Scientist: This site on Steroid Delta-isomerase from Pseudomonadota mixes oily methionine and phenylalanine side chains with charged groups and exposed loop backbone. How does a 72-residue minibinder cover the oily parts while satisfying the polar ones?

The target is: MTDHLDHLAIKANIQSVTLASEGNKDAWLALYADDAILQDPVGKSPLEESGNGHAGKPAIEAFWDTVIGPSNIQIHVKKRIPSGDRHCAVLQTAINDMGNGKTTEVDMIATYEVDDNGLIKRMSAYWCFDDLMKQMF

The starting binder is: MRRFTVLGESSFESDGRTFYAFLIRDEETGERTLLVAEELPGNRYRLRLYRNWEALIRIFSKLLPNLARYVQ

The two are predicted to dock like this:
């Protein structure tokens, strides 16, 4: 299958999901431009109440320390679709171990926009927080 | 009879459902666990235990504000 491995936004998604699953904070943060915006999920949620996303590296680092770093996340990508030179959309599933014999599986659509150097300018993950809560509790 | 100390409690609502979260400590082992009690009709409760308490409190700290002091 052709995977568009030379496409900068596709490469950003591949590196992002791989490094998150490996727990490599420094390399994962290095994927982001200094003024990047991370929306995960898009819109208002208990994880980000303004709905405007995590803006800038300090906020994105805090998101890692709160959500990704404490978890044992695995991310399985089902489909990657490049668009233009600097964008992609991916269908992926985040799988987390809850520590009580249960796992959560959250399906999402994630979009990536990168700059000319391949650094992420915006990542937007579309998933339902209430669906996660229903699986956890 | 096993004894537990409640270290802290928070409550939250999600999708019209009410939850009480307790960080408990086993008095014999010192092990901490997050106990979540969902309120059900008829004064009943569904209880779930989460050994992954530290990660859950970090992730859901805005829903569990009274427990946030137990994590770094």

Colleague: We can compare each mutant with the current lead, initially that starting binder. Every structure and effect here is predicted, and none is measured.

Scientist: Binder R17 hydrogen-bonds to the backbone of target F137, and binder R51 grazes target G99. Would R17Q/R51L make a stronger or weaker binder?

Colleague: Weaker, by prediction, so the lead stays. No reliable bound structure emerges. Losing the hydrogen bond may matter, but neither substitution is isolated.

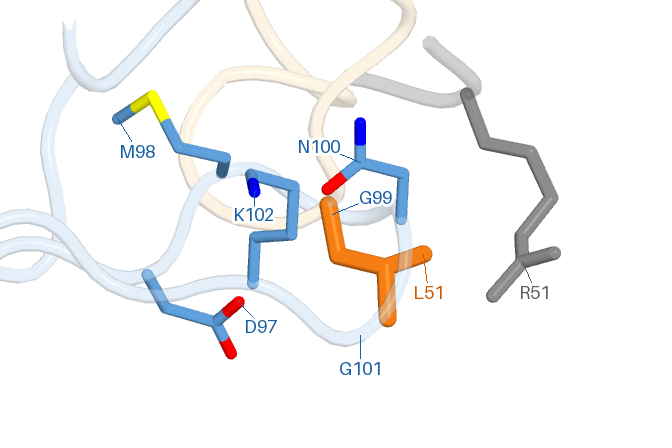
R51L, laid onto the earlier pose near target M98, G99 and N100, with the old side chain gray, the new one orange and target residues blue. The close-ups each come from a single predicted structure, whose polar contacts are dashed; the text follows the consensus of the predictions, so the two can differ.

Scientist: Binder R58 rests against target P70. Does R17M/R58A, which also replaces that hydrogen-bonding arginine, reduce binding?

Colleague: Yes, predicted binding falls, and the binder's placement is uncertain. Both discarded mutants lose R17, which makes it a suspect, although their other substitutions could be responsible.

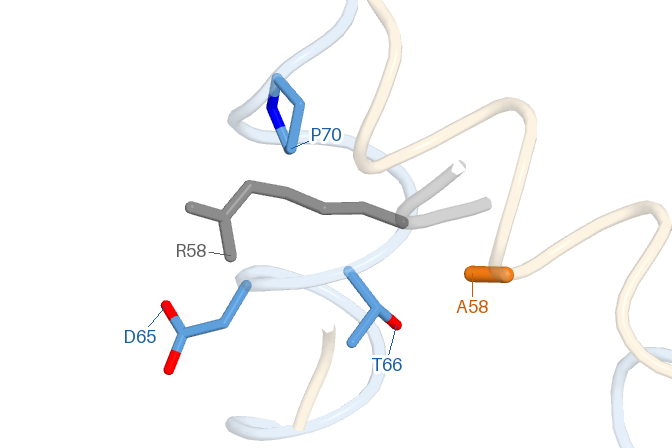
R58A beside target D65, T66 and P70.

Scientist: Binder K62 lies against target E49. Does K62Y sacrifice binding strength?

Colleague: No, predicted strength is preserved, and the lead stands. The tyrosine meets target P46 and F129 instead, while binder Y50 loses contact with target N100. The gains and losses may cancel.

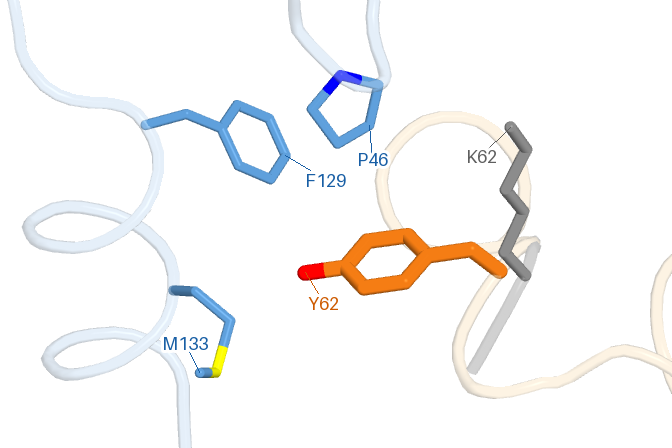
K62Y near target P46, F129 and M133, with the old binder laid onto the new pose.

Scientist: Binder Y50 touches target N100 and F137 and hydrogen-bonds to the backbone of target M136. Is Y50F bad news for binding?

Colleague: Neither good nor bad in the model, so Y50 stays. Phenylalanine loses the hydrogen bond but keeps the packing and adds target M98, whose backbone gains a bond from binder N52. The hydroxyl seems dispensable here.

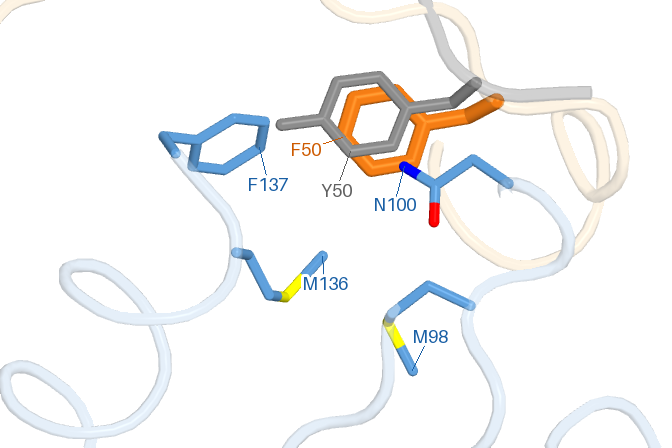
Y50F among target M98, N100, M136 and F137.

Scientist: Binder T33 has no steady target contact, and N52, in a binder loop, skims target D97, M98 and G99. Explain what T33S/N52R does.

Colleague: It leaves predicted binding about unchanged and is not kept. The arginine hydrogen-bonds to the target backbone at P70, D97 and M98 and leans on M98 and G99. These added contacts don't explain the lack of gain.

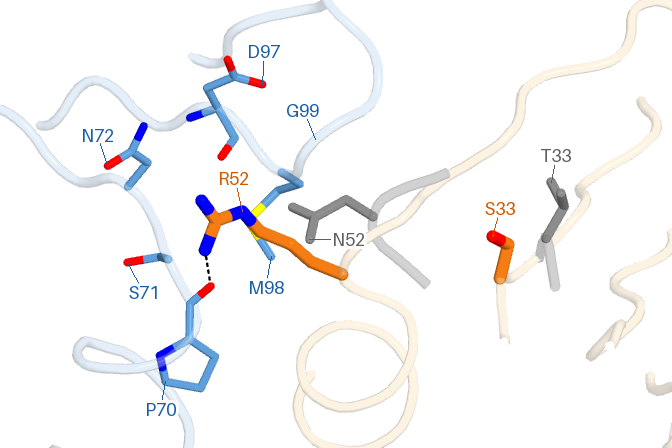
T33S/N52R, with target P70, D97, M98 and G99.

Scientist: L56, on the binder's helix, sits against target M136. Would L56E bind more strongly or more weakly?

Colleague: More weakly, the prediction says, with no dependable pose, so it is dropped. Pressing a carboxylate against methionine probably strips away its water without supplying a charged partner.

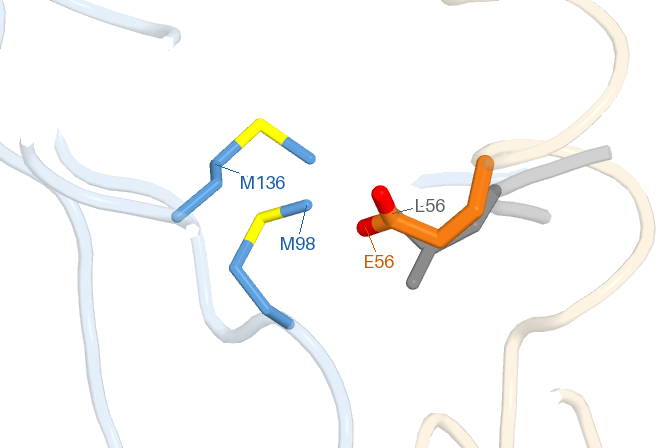
L56E beside target M98 and M136.

Scientist: S14, on the binder's first strand, hardly reaches target D130 and M133. Does S14W reduce binding?

Colleague: No, it increases predicted binding, and this mutant becomes the current lead. Tryptophan lies against M133 and K134 on the target helix, probably covering nonpolar surface that serine is too small to reach.

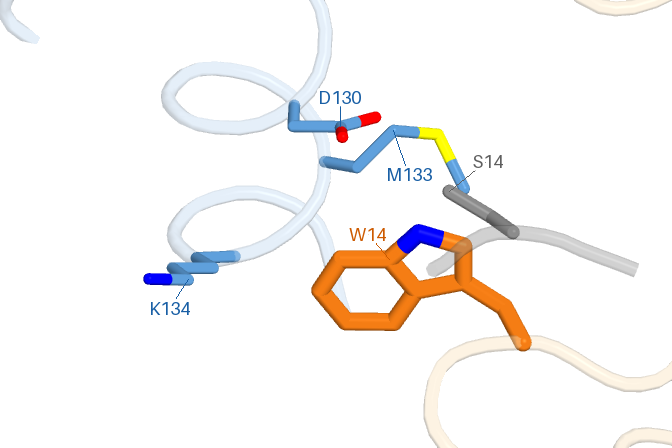
S14W beside target D130, M133 and K134.

Scientist: With that tryptophan on target M133 and K134, binder I59 touches target L47 and F129. Does W14F/I59L sacrifice strength?

Colleague: No, computed strength is preserved, though the lead keeps W14 and I59. Phenylalanine covers target D130, M133 and K134, while leucine retains only target L47. Either ring may serve, but the paired substitutions could mask each other.

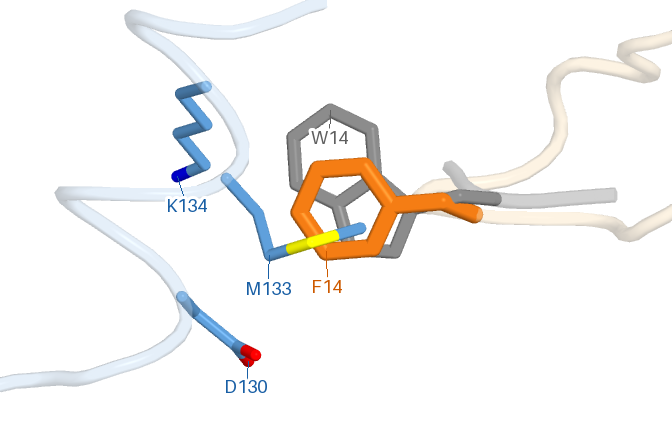
W14F beside target D130, M133 and K134.

Scientist: In the current lead, binder R58 leans on target T66. Is R58Y bad news?

Colleague: Yes, it's bad news for predicted binding, so R58 remains. Tyrosine touches the same threonine, which leaves the decline unexplained by the contacts.

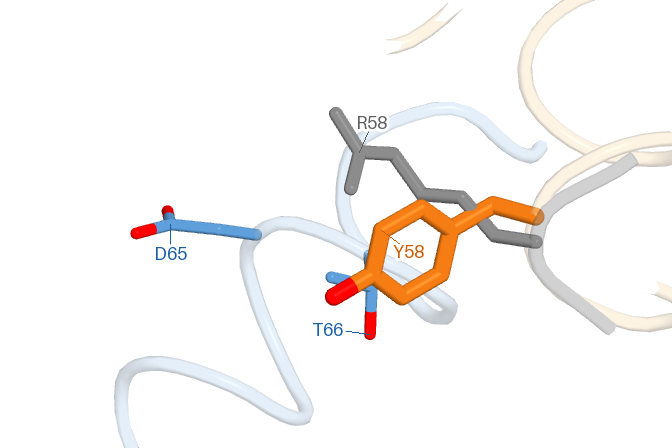
R58Y near target D65 and T66.

Scientist: L63, on the binder's helix, contacts target M133. Explain what L63Y does to binding.

Colleague: It greatly enhances predicted binding and joins S14W in the current lead. Tyrosine still contacts target M133. Elsewhere, binder W14 gains a hydrogen bond to target D130, and binder N52 bonds to the backbone of target P70 and M98. The ring may help indirectly, by settling the whole binder into a better fit.

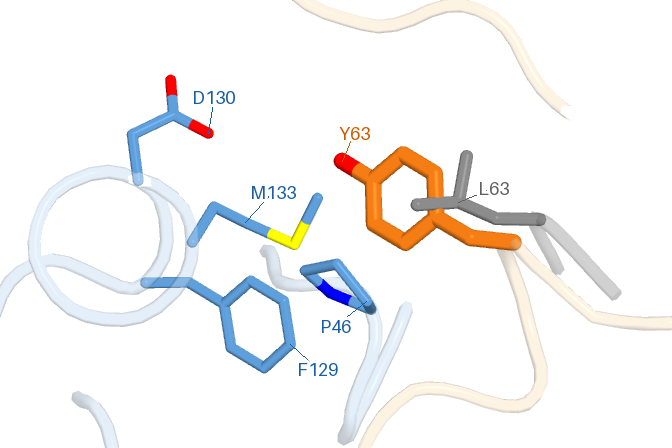
L63Y among target P46, F129, D130 and M133.

Scientist: Binder E38 grazes target F137, while binder F60 nestles among target F129, L132, M133, M136 and F137. Would you call E38Y/F60R stronger or weaker?

Colleague: Far weaker in the prediction, with no trustworthy pose, and it is set aside. Putting a charge into that hydrophobic cluster is the likely cause, though E38Y may contribute.

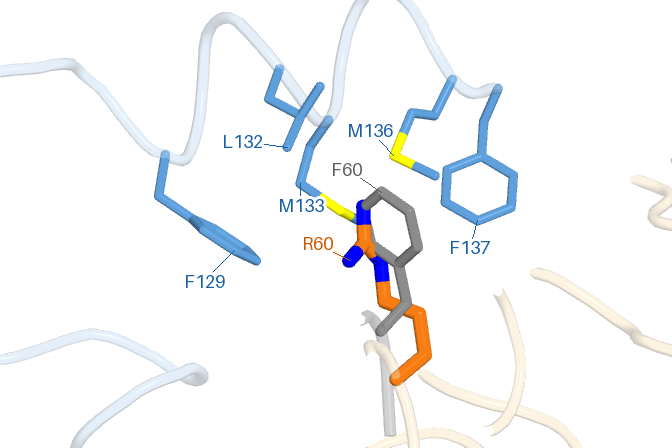
F60R among target F129, L132, M133, M136 and F137.

Scientist: Binder R51 now rests on target G99, and binder A55 on target P70. Does R51A/A55E reduce binding?

Colleague: Yes, it reduces modelled binding, so neither is kept. Alanine makes a backbone hydrogen bond with target G99, and glutamate touches target P70 and S71. However, binder N52 loses its bonds to target P70 and M98, and binder I59 leaves target V67. The larger, charged glutamate may unsettle the fit, but the blame can't be divided.

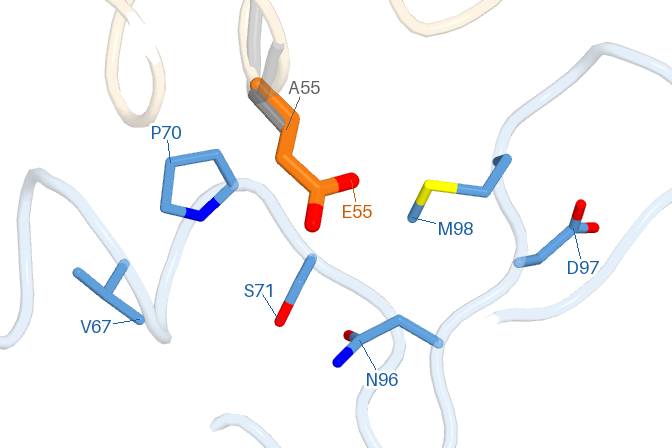
A55E near target V67, P70, S71 and M98.

Scientist: On the binder's fourth strand, L49 brushes target N100, while Y50 contacts target N100, M136 and F137. Does L49T/Y50L sacrifice strength?

Colleague: Yes, much predicted strength is sacrificed, and the lead stands. Threonine still brushes target N100, but leucine loses target M136 and F137, including the backbone hydrogen bond. Binder N52 also loses its bond to target P70, although binder R48 picks up target F137. Since Y50F is tolerated, the missing ring is the likeliest cause.

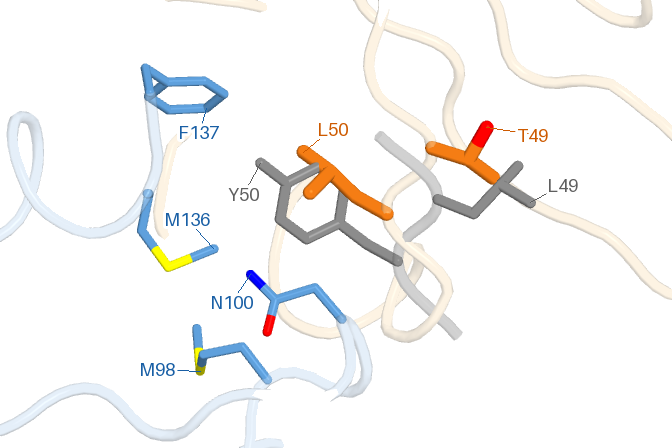
L49T/Y50L near target M98, N100, M136 and F137.

Scientist: Binder E38 only just reaches target F137, and binder L56 sits against target M136 and F137. Is E38L/L56V bad news?

Colleague: No, it's good news for predicted binding, and both enter the current lead. Binder L38 has no steady target contact, while valine keeps the old partners and adds target M98. Binder R46 and R48 gain hydrogen bonds to the backbone of target F137 and M136, respectively, as binder R17 loses its own. Binder Y63 also reaches target P46. A smaller nonpolar side chain may fit more snugly, or removing the glutamate may free the arginines; neither substitution earns sole credit.

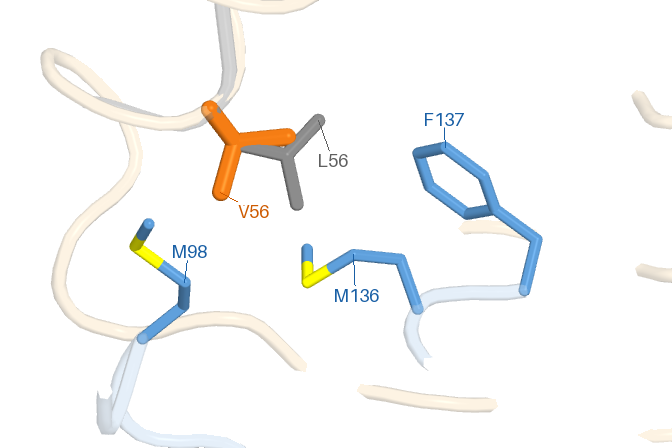
L56V beside target M98, M136 and F137.

Scientist: Binder Y50 still touches target N100, M136 and F137 and makes its backbone hydrogen bond. Explain what Y50T does.

Colleague: It severely impairs predicted binding and is not kept. No convincing complex emerges. This lone substitution supports the inference that the position needs an aromatic ring, since threonine's hydroxyl doesn't rescue it.

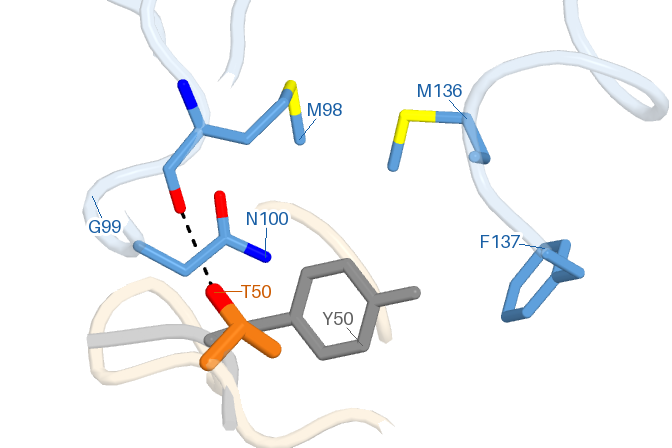
Y50T among target M98, N100, M136 and F137.

Scientist: Binder L49 skims target G99 and N100, and binder Y63 lies against target P46 and M133. Would L49F/Y63R be stronger or weaker?

Colleague: Much weaker, as computed, so the lead is unchanged. Phenylalanine merely brushes target N100, while arginine loses target P46 and scarcely meets target M133. Losing the tyrosine's packing probably dominates, though L49F is never seen alone.

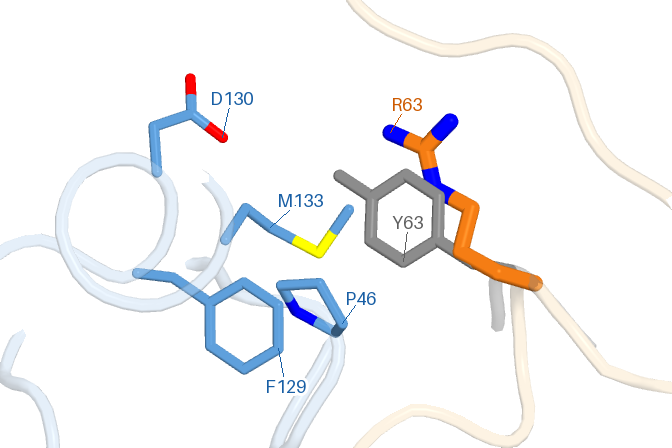
Y63R among target P46, F129, D130 and M133.

Scientist: Which design ranks highest overall?

Colleague: The one carrying S14W/E38L/L56V/L63Y. It is predicted to bind far better than the start, with a confidently modelled interface.

Its sequence is: MRRFTVLGESSFEWDGRTFYAFLIRDEETGERTLLVALELPGNRYRLRLYRNWEAVIRIFSKYLPNLARYVQ

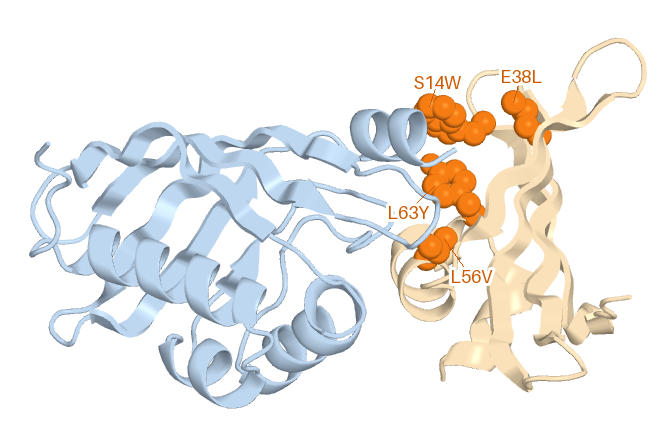
The whole final complex, with the target pale blue, the binder pale orange and side chains that differ from the start as orange spheres.

Scientist: So what does this target want from a binder?

Colleague: The predictions favor nonpolar cover for target M133, M136 and F137. That means aromatic rings at binder positions 14, 50, 60 and 63 and a compact hydrophobic side chain at 56, with binder F12, F19 and V36 also surrounding target F137. Around that core, the best model has binder R46 and R48 hydrogen-bonding to the backbone at the target's end, and binder R51 and N52 bonding to its loops, although extra hydrogen bonds alone guarantee no gain.

The predictions disfavor charge at binder position 56, losing the ring at 50, and tyrosine at 58. Less certainly, because the evidence comes from paired substitutions, they also favor keeping charge away from binder positions 55, 60 and 63.